# Side-chain replacements in an antibody Fv against a zinc finger domain-containing protein

A helical aspartate, hydrogen-bonded by the backbone of the starting antibody's third heavy-chain binding loop, marks this site. The target is a zinc finger domain-containing protein from Actinomycetes, possibly a single domain of it. All structures and binding effects here are computed, not measured.

Target sequence: MNRVDIPEILELVGISATDIAITHWHTTIGHLGIATVREAIEIHQRANTFLPTAREILDIAADIHERDNPTLQPARRHAVMTAYTLTGSLNHACPRCGAKPGDTCTAVTGLEAHAPCVARLTRKTVAA

Starting Fv: VH: QVQLKQSGPGLVQPSQSLSITCTVSGFQLDLSNIHWVRQSPGKGLEWLGVIRIIDWESYNTPFTSRLSINKDNSKSQVFFKMNSLQSNDTAIYYCARGSYGSGSAMEYWGQGTLVTVSA VL: DILLTQSPVILSVSPGERVSFSCRASQSIDYYLHWYQQRTNGSPRLLIKYVDELESGIPSRFSGSGSGTDFTLSINSVESEDIADYYCQQRIGRLRTFGAGTKLELK

This is the structural model for those sequences.
Amino acid sequence: MNRVDIPEILELVGISATDIAITHWHTTIGHLGIATVREAIEIHQRANTFLPTAREILDIAADIHERDNPTLQPARRHAVMTAYTLTGSLNHACPRCGAKPGDTCTAVTGLEAHAPCVARLTRKTVAA
Amino acid sequence: QVQLKQSGPGLVQPSQSLSITCTVSGFQLDLSNIHWVRQSPGKGLEWLGVIRIIDWESYNTPFTSRLSINKDNSKSQVFFKMNSLQSNDTAIYYCARGSYGSGSAMEYWGQGTLVTVSA
Amino acid sequence: DILLTQSPVILSVSPGERVSFSCRASQSIDYYLHWYQQRTNGSPRLLIKYVDELESGIPSRFSGSGSGTDFTLSINSVESEDIADYYCQQRIGRLRTFGAGTKLELK
Repeated sequence: MNRVDIPEILELVGISATDIAITHWHTTIGHLGIATVREAIEIHQRANTFLPTAREILDIAADIHERDNPTLQPARRHAVMTAYTLTGSLNHACPRCGAKPGDTCTAVTGLEAHAPCVARLTRKTVAA
Repeated sequence: QVQLKQSGPGLVQPSQSLSITCTVSGFQLDLSNIHWVRQSPGKGLEWLGVIRIIDWESYNTPFTSRLSINKDNSKSQVFFKMNSLQSNDTAIYYCARGSYGSGSAMEYWGQGTLVTVSA
Repeated sequence: DILLTQSPVILSVSPGERVSFSCRASQSIDYYLHWYQQRTNGSPRLLIKYVDELESGIPSRFSGSGSGTDFTLSINSVESEDIADYYCQQRIGRLRTFGAGTKLELK
């Protein structure tokens, strides 16, 4: 983004747009896209009641860049754990792969299974 | 104030899985980055991965195929699972909180979980 | 991958002496360098972030300096409670790496 864009960013953050502040913020975050910086500010404001520094915004923006460029990092595994937690499968052992309570299932390849074994799910029924 | 408490010590047989739960208090988990680091005599301190505020996980390259990090914000818990352990995975495993925007400086650490993989 | 080389491996000093810990990066890491203390049987403790920013609760006898590839942690006057291992850590790019550490011990 250009130096002329920085006053808008400082207004979003709630910092006075002095020449020193504009120079510091432009030097720190000026290589970033405005959309990425806006998202980083929104994340900071949701998490805190204090004003962010330019360095804090830069660091959050680096995380956003990593999310948006998945070829630089392994795929997300959040959905895998959600399948286990939503089904309550971690509350008991798996009769197929031997996963203990608290452990995710293991596929025949030796890697983490992306979902509970079917046998683990069928043991979830208790009162019937 | 800020605390990270880890599940107890573990003895793991080769090729089995390791699971550690990090229970946090004194901050909101859904607004924090949680890192995992292990420490062994052979390799020292080794960064394993992070689960972030933006619900994005990153893993150190050697672990991408066998490590998963997940969380349950309602229980204030982070779950670490590593599959296919071998004897060189014997280490103390830590969870640690980094303030967002701190450049991955890890301000608060759990007590550590000693994991021994039998030979 | 960025390699952090810490030297020396062991520092042996008397109480009250000034000591310096060296951390050298295999390529420029700008300011993205942090320092940790680890006492025997303890977890790592953040001392300094971003080269020279002292963490709350860390004694003022600790200081950091450096830039680019060469970084230094200093203790003005060593106290017995400072006996520990000291690690540097970097975060530029997508990986985080630690140095092998420097052990501080009393003579």

HC and LC denote the binder's heavy and light chains, each numbered sequentially; unprefixed residues belong to the target. The aspartate is Asp59, on a helical face shared with Arg55, Asp63 and Glu66. Each round is compared with the working design, the best so far.

## HC Tyr100Phe

With HC Tyr100Phe installed, the Fv is predicted to be a superior binder. This CDR-H3 ring moves from Ala47 and Ile60 to Phe50, and losing the hydroxyl may suit that nonpolar neighbour. HC Ser104 gains hydrogen bonds to Asp59, while HC Gly101 loses its own and the LC Glu53 salt bridge to Arg55 opens. The replacement enters the working design.

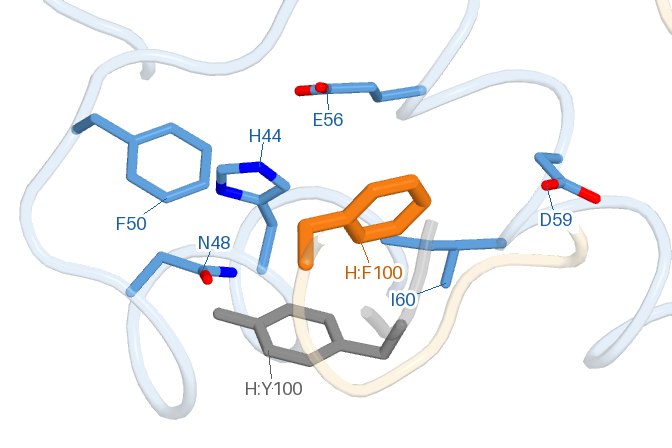
HC Tyr100Phe near Phe50, Asp59 and Ile60, with the old side chain (gray) overlaid on the new (orange) and target residues in blue. Each close-up shows one of several predicted models, with close polar atoms joined by dashes; the text goes by what most predictions agree on, which may be fewer bonds.

## LC Tyr31Lys

The modelled LC Tyr31Lys variant is seemingly a weaker binder. The CDR-L1 tyrosine rests against Thr28 and Arg55, whereas lysine finds no lasting partner, perhaps repelled by the arginine. Hydrogen bonds from HC Ser104 to Asp59 and from LC Tyr32 to Leu58 also disappear.

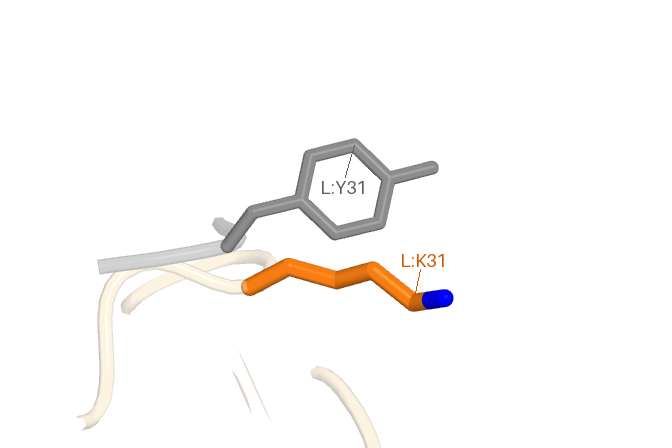
LC Tyr31Lys, old and new overlaid, with no target residue close enough to draw.

## HC Asn33Leu

HC Asn33Leu is a large downgrade to predicted binding. The CDR-H1 asparagine only grazes Asp63, yet leucine leaves no reliable binding arrangement. Such light contact hardly explains the loss, though a nonpolar group may sit poorly beside the carboxylate.

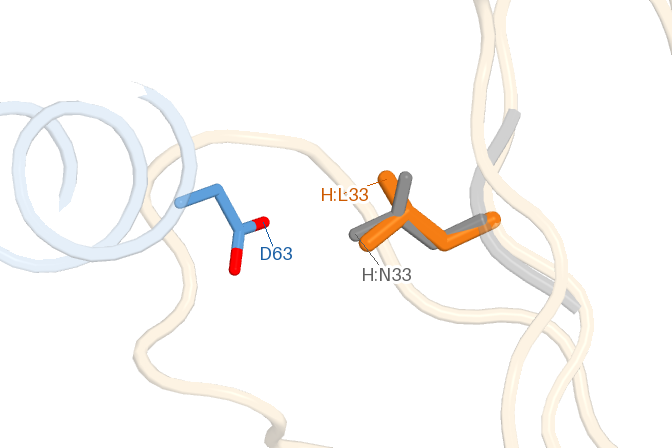
HC Asn33Leu laid onto the earlier design's pose, beside Asp63.

## HC Trp56Thr

Carrying HC Trp56Thr, the modelled complex appears far less stable. The CDR-H2 tryptophan lies against Glu66 and Gln73 and hydrogen-bonds to the latter. With threonine the Fv cannot be placed confidently, suggesting that the broad indole surface is needed.

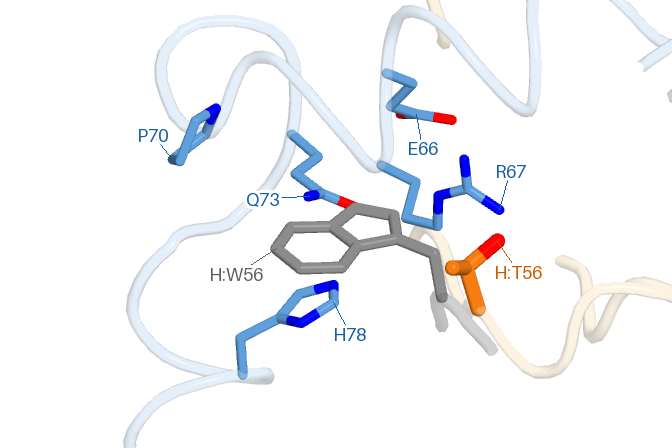
HC Trp56Thr with Glu66, Arg67 and Gln73.

## HC Ser58His

Owing to HC Ser58His, the computed complex weakens. Serine hydrogen-bonds to Glu66, while histidine merely brushes Gln73, and HC Trp56 no longer lies against that glutamine. LC Arg94 gains hydrogen bonds to the Glu66 and Asn69 backbones, but the larger ring probably fits this CDR-H2 position poorly.

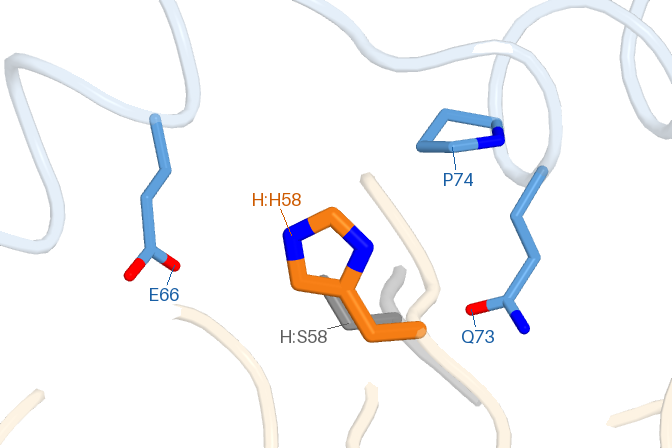
HC Ser58His with Glu66, Gln73 and Pro74.

## LC Tyr50Arg

For predicted binding, LC Tyr50Arg is very harmful. The CDR-L2 tyrosine spans Arg55, Glu56 and Asp59, hydrogen-bonding to Asp59 and, through its backbone, to Arg55. Arginine retains contact with Arg55 and forms a salt bridge to Asp59, but the pose shifts, pulling HC Trp56 off Glu66 and HC Phe100 off Phe50. Charge pairing apparently cannot substitute for the ring's fit.

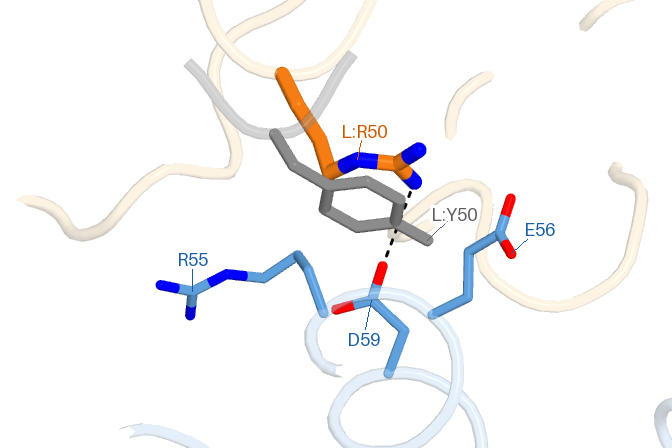
LC Tyr50Arg with Arg55, Glu56 and Asp59.

## HC Ala105Tyr

With HC Ala105Tyr in place, the Fv is expected to be an inferior binder. The CDR-H3 alanine lightly touches Asp59, and tyrosine makes no persistent target contact. LC Glu53 regains Arg55, but LC Lys49 and LC Tyr50 both lose Glu56, so the added bulk may disturb the neighbouring light chain.

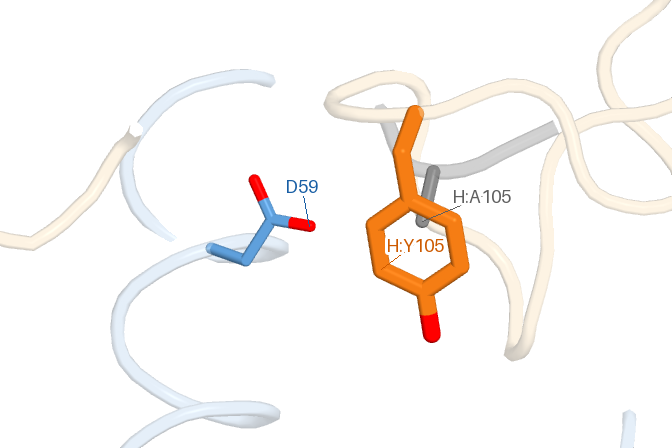
HC Ala105Tyr beside Asp59.

## LC Tyr32Phe

Modelled with the target, the LC Tyr32Phe variant looks like a stronger binder. The CDR-L1 ring stays against Leu58 and Asp59 while giving up a hydrogen bond to the Leu58 backbone, suggesting that the ring matters more than its hydroxyl. The LC Glu53 bridge to Arg55 returns, and that from LC Arg91 to Glu66 is lost. The working design becomes HC Tyr100Phe + LC Tyr32Phe.

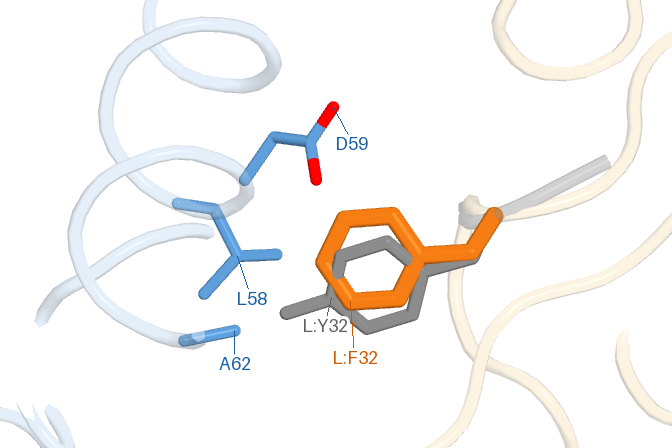
LC Tyr32Phe with Leu58, Asp59 and Ala62.

## LC Tyr31Glu

LC Tyr31Glu is roughly neutral for predicted binding. Glutamate loses the tyrosine's contact with Thr28 but still lies along Arg55 and adds a salt bridge to it, plausibly an even exchange. Tyrosine is retained.

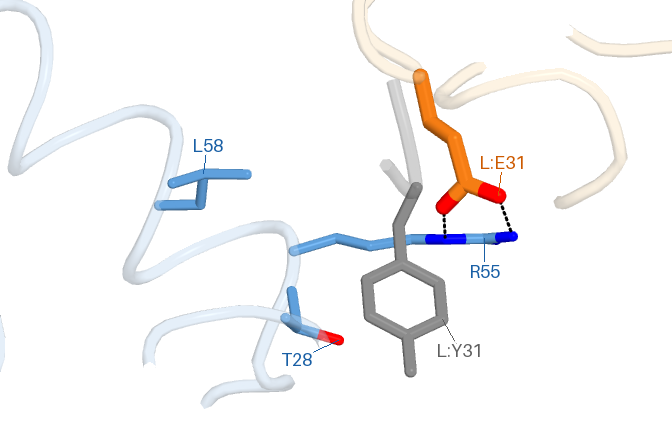
LC Tyr31Glu with Thr28, Arg55 and Leu58.

## HC Leu31Val

The modelled complex carrying HC Leu31Val appears about as stable as the working design. Leucine in CDR-H1 touches Arg46 and Ala47, and the shorter valine reaches only Ala47, so the Arg46 contact seems to contribute little. Leucine stays.

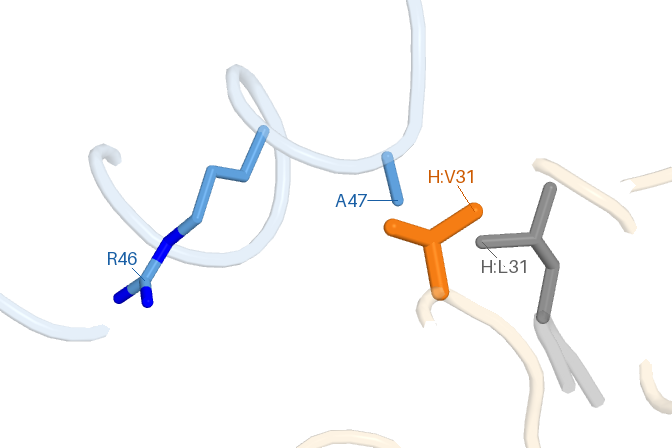
HC Leu31Val with Arg46 and Ala47.

## LC Phe32Glu

As a result of LC Phe32Glu, the computed complex weakens sharply. Phenylalanine covers Leu58 and Asp59, whereas glutamate yields no dependable pose. Removing the ring and placing a negative charge near Asp59 probably both contribute.

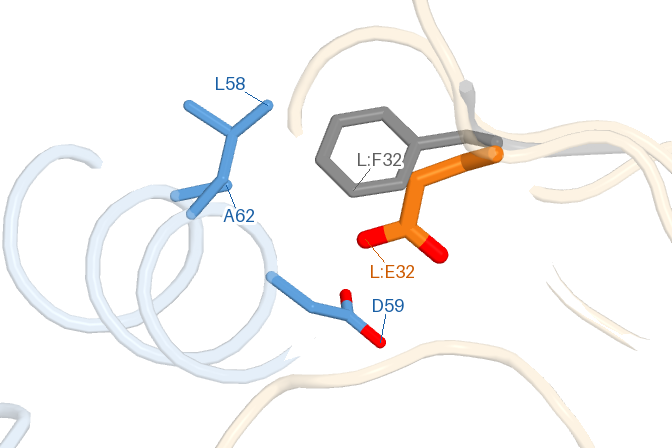
LC Phe32Glu laid onto the earlier design's pose, with Leu58, Asp59 and Ala62.

## HC Ile54Ala

HC Ile54Ala is predicted to benefit binding. The CDR-H2 isoleucine contacts Asp63 and Arg67, while alanine has no sustained target contact. HC Trp56 now reaches Asp63, suggesting that the smaller side chain makes room for it. LC Glu53 trades its Arg55 bridge for contact with Thr53, and LC Arg91 loses a hydrogen bond to the Asp59 backbone. The replacement joins the working design.

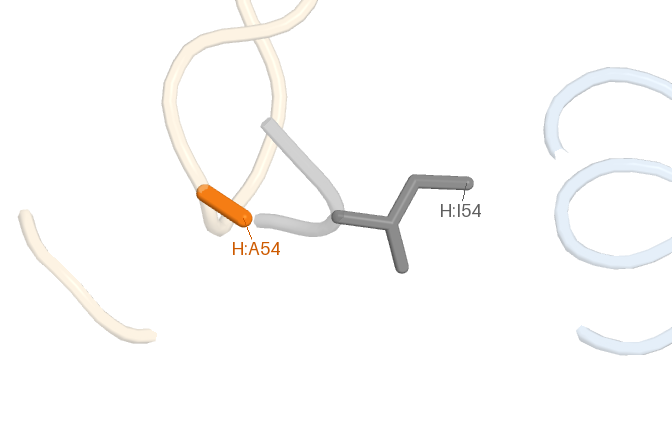
HC Ile54Ala, old and new overlaid, with no target residue near enough to show.

## LC Tyr31Asp

With LC Tyr31Asp installed, the Fv is expected to be a far inferior binder. Like glutamate, aspartate keeps the tyrosine's Arg55 contact and adds a salt bridge. Here, however, the pose shifts, separating HC Asn33 from Asp63 and HC Trp56 from Glu66. The shorter side chain may reach Arg55 only by displacing the Fv, although glutamate was tested on an earlier working design.

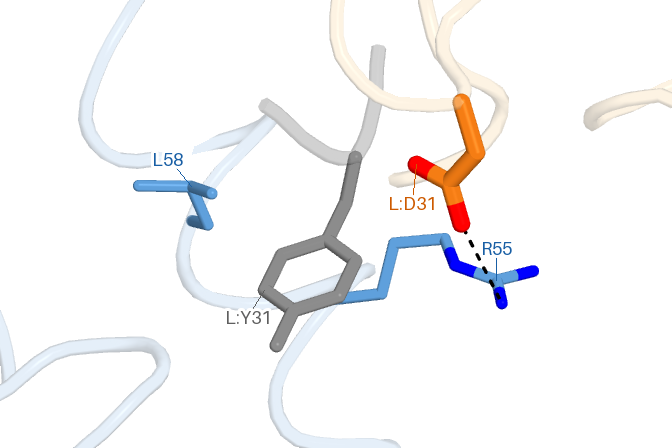
LC Tyr31Asp with Arg55 and Leu58.

## LC Asp30Tyr

In the model, the LC Asp30Tyr variant seems a weaker binder. The CDR-L1 aspartate has no regular partner, and tyrosine reaches Val108. The pose shifts and LC Glu53 leaves Thr53, so the new peripheral contact may come at the expense of overall fit.

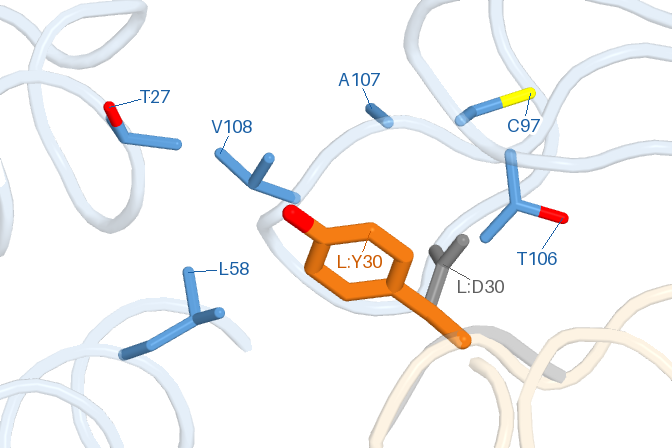
LC Asp30Tyr, old and new overlaid, with Thr27, Leu58 and Val108.

## What the target wants from a binder

The best design is HC Ile54Ala + HC Tyr100Phe + LC Tyr32Phe, predicted to bind far better than the start, with a confidently modelled interface.

Final Fv: VH: QVQLKQSGPGLVQPSQSLSITCTVSGFQLDLSNIHWVRQSPGKGLEWLGVIRIADWESYNTPFTSRLSINKDNSKSQVFFKMNSLQSNDTAIYYCARGSFGSGSAMEYWGQGTLVTVSA VL: DILLTQSPVILSVSPGERVSFSCRASQSIDYFLHWYQQRTNGSPRLLIKYVDELESGIPSRFSGSGSGTDFTLSINSVESEDIADYYCQQRIGRLRTFGAGTKLELK

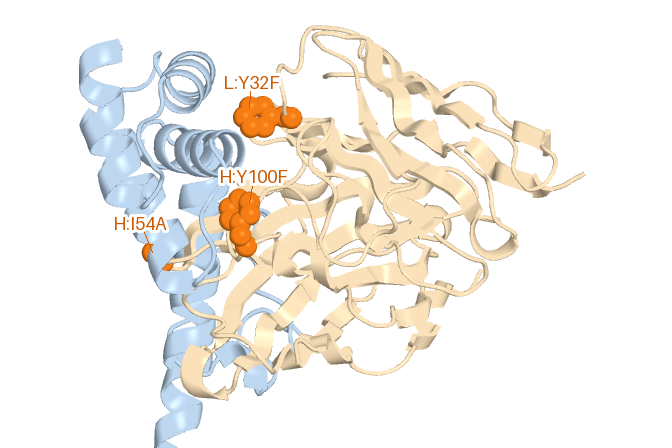
The final complex, with the target pale blue, the binder pale orange and replaced side chains as orange spheres.

The predictions favor aromatic side chains across this charged site. HC Phe100 sits among His44, Phe50, Glu56 and Ile60, and LC Phe32 covers Leu58 and Asp59; both do better without a hydroxyl. LC Tyr50 spans Arg55 to Asp59, and HC Trp56 covers Asp63, Glu66 and Arg67.

Polar partners accompany the rings. HC Ser104 hydrogen-bonds to Asp59 and HC Asn33 to Asp63. HC Arg52, LC Arg91 and LC Arg96 form salt bridges along the acidic helix face, although no round tests them.

Small side chains are favored at HC positions 54, 58 and 105. HC position 31 accepts leucine or valine, and LC position 31 accepts tyrosine or glutamate but disfavors lysine and especially aspartate. The models also argue against losing the rings at HC 56, LC 32 or LC 50, placing leucine at HC 33, or adding tyrosine at LC 30. A new salt bridge or extra contact does not by itself improve predicted binding, particularly when it moves the pose.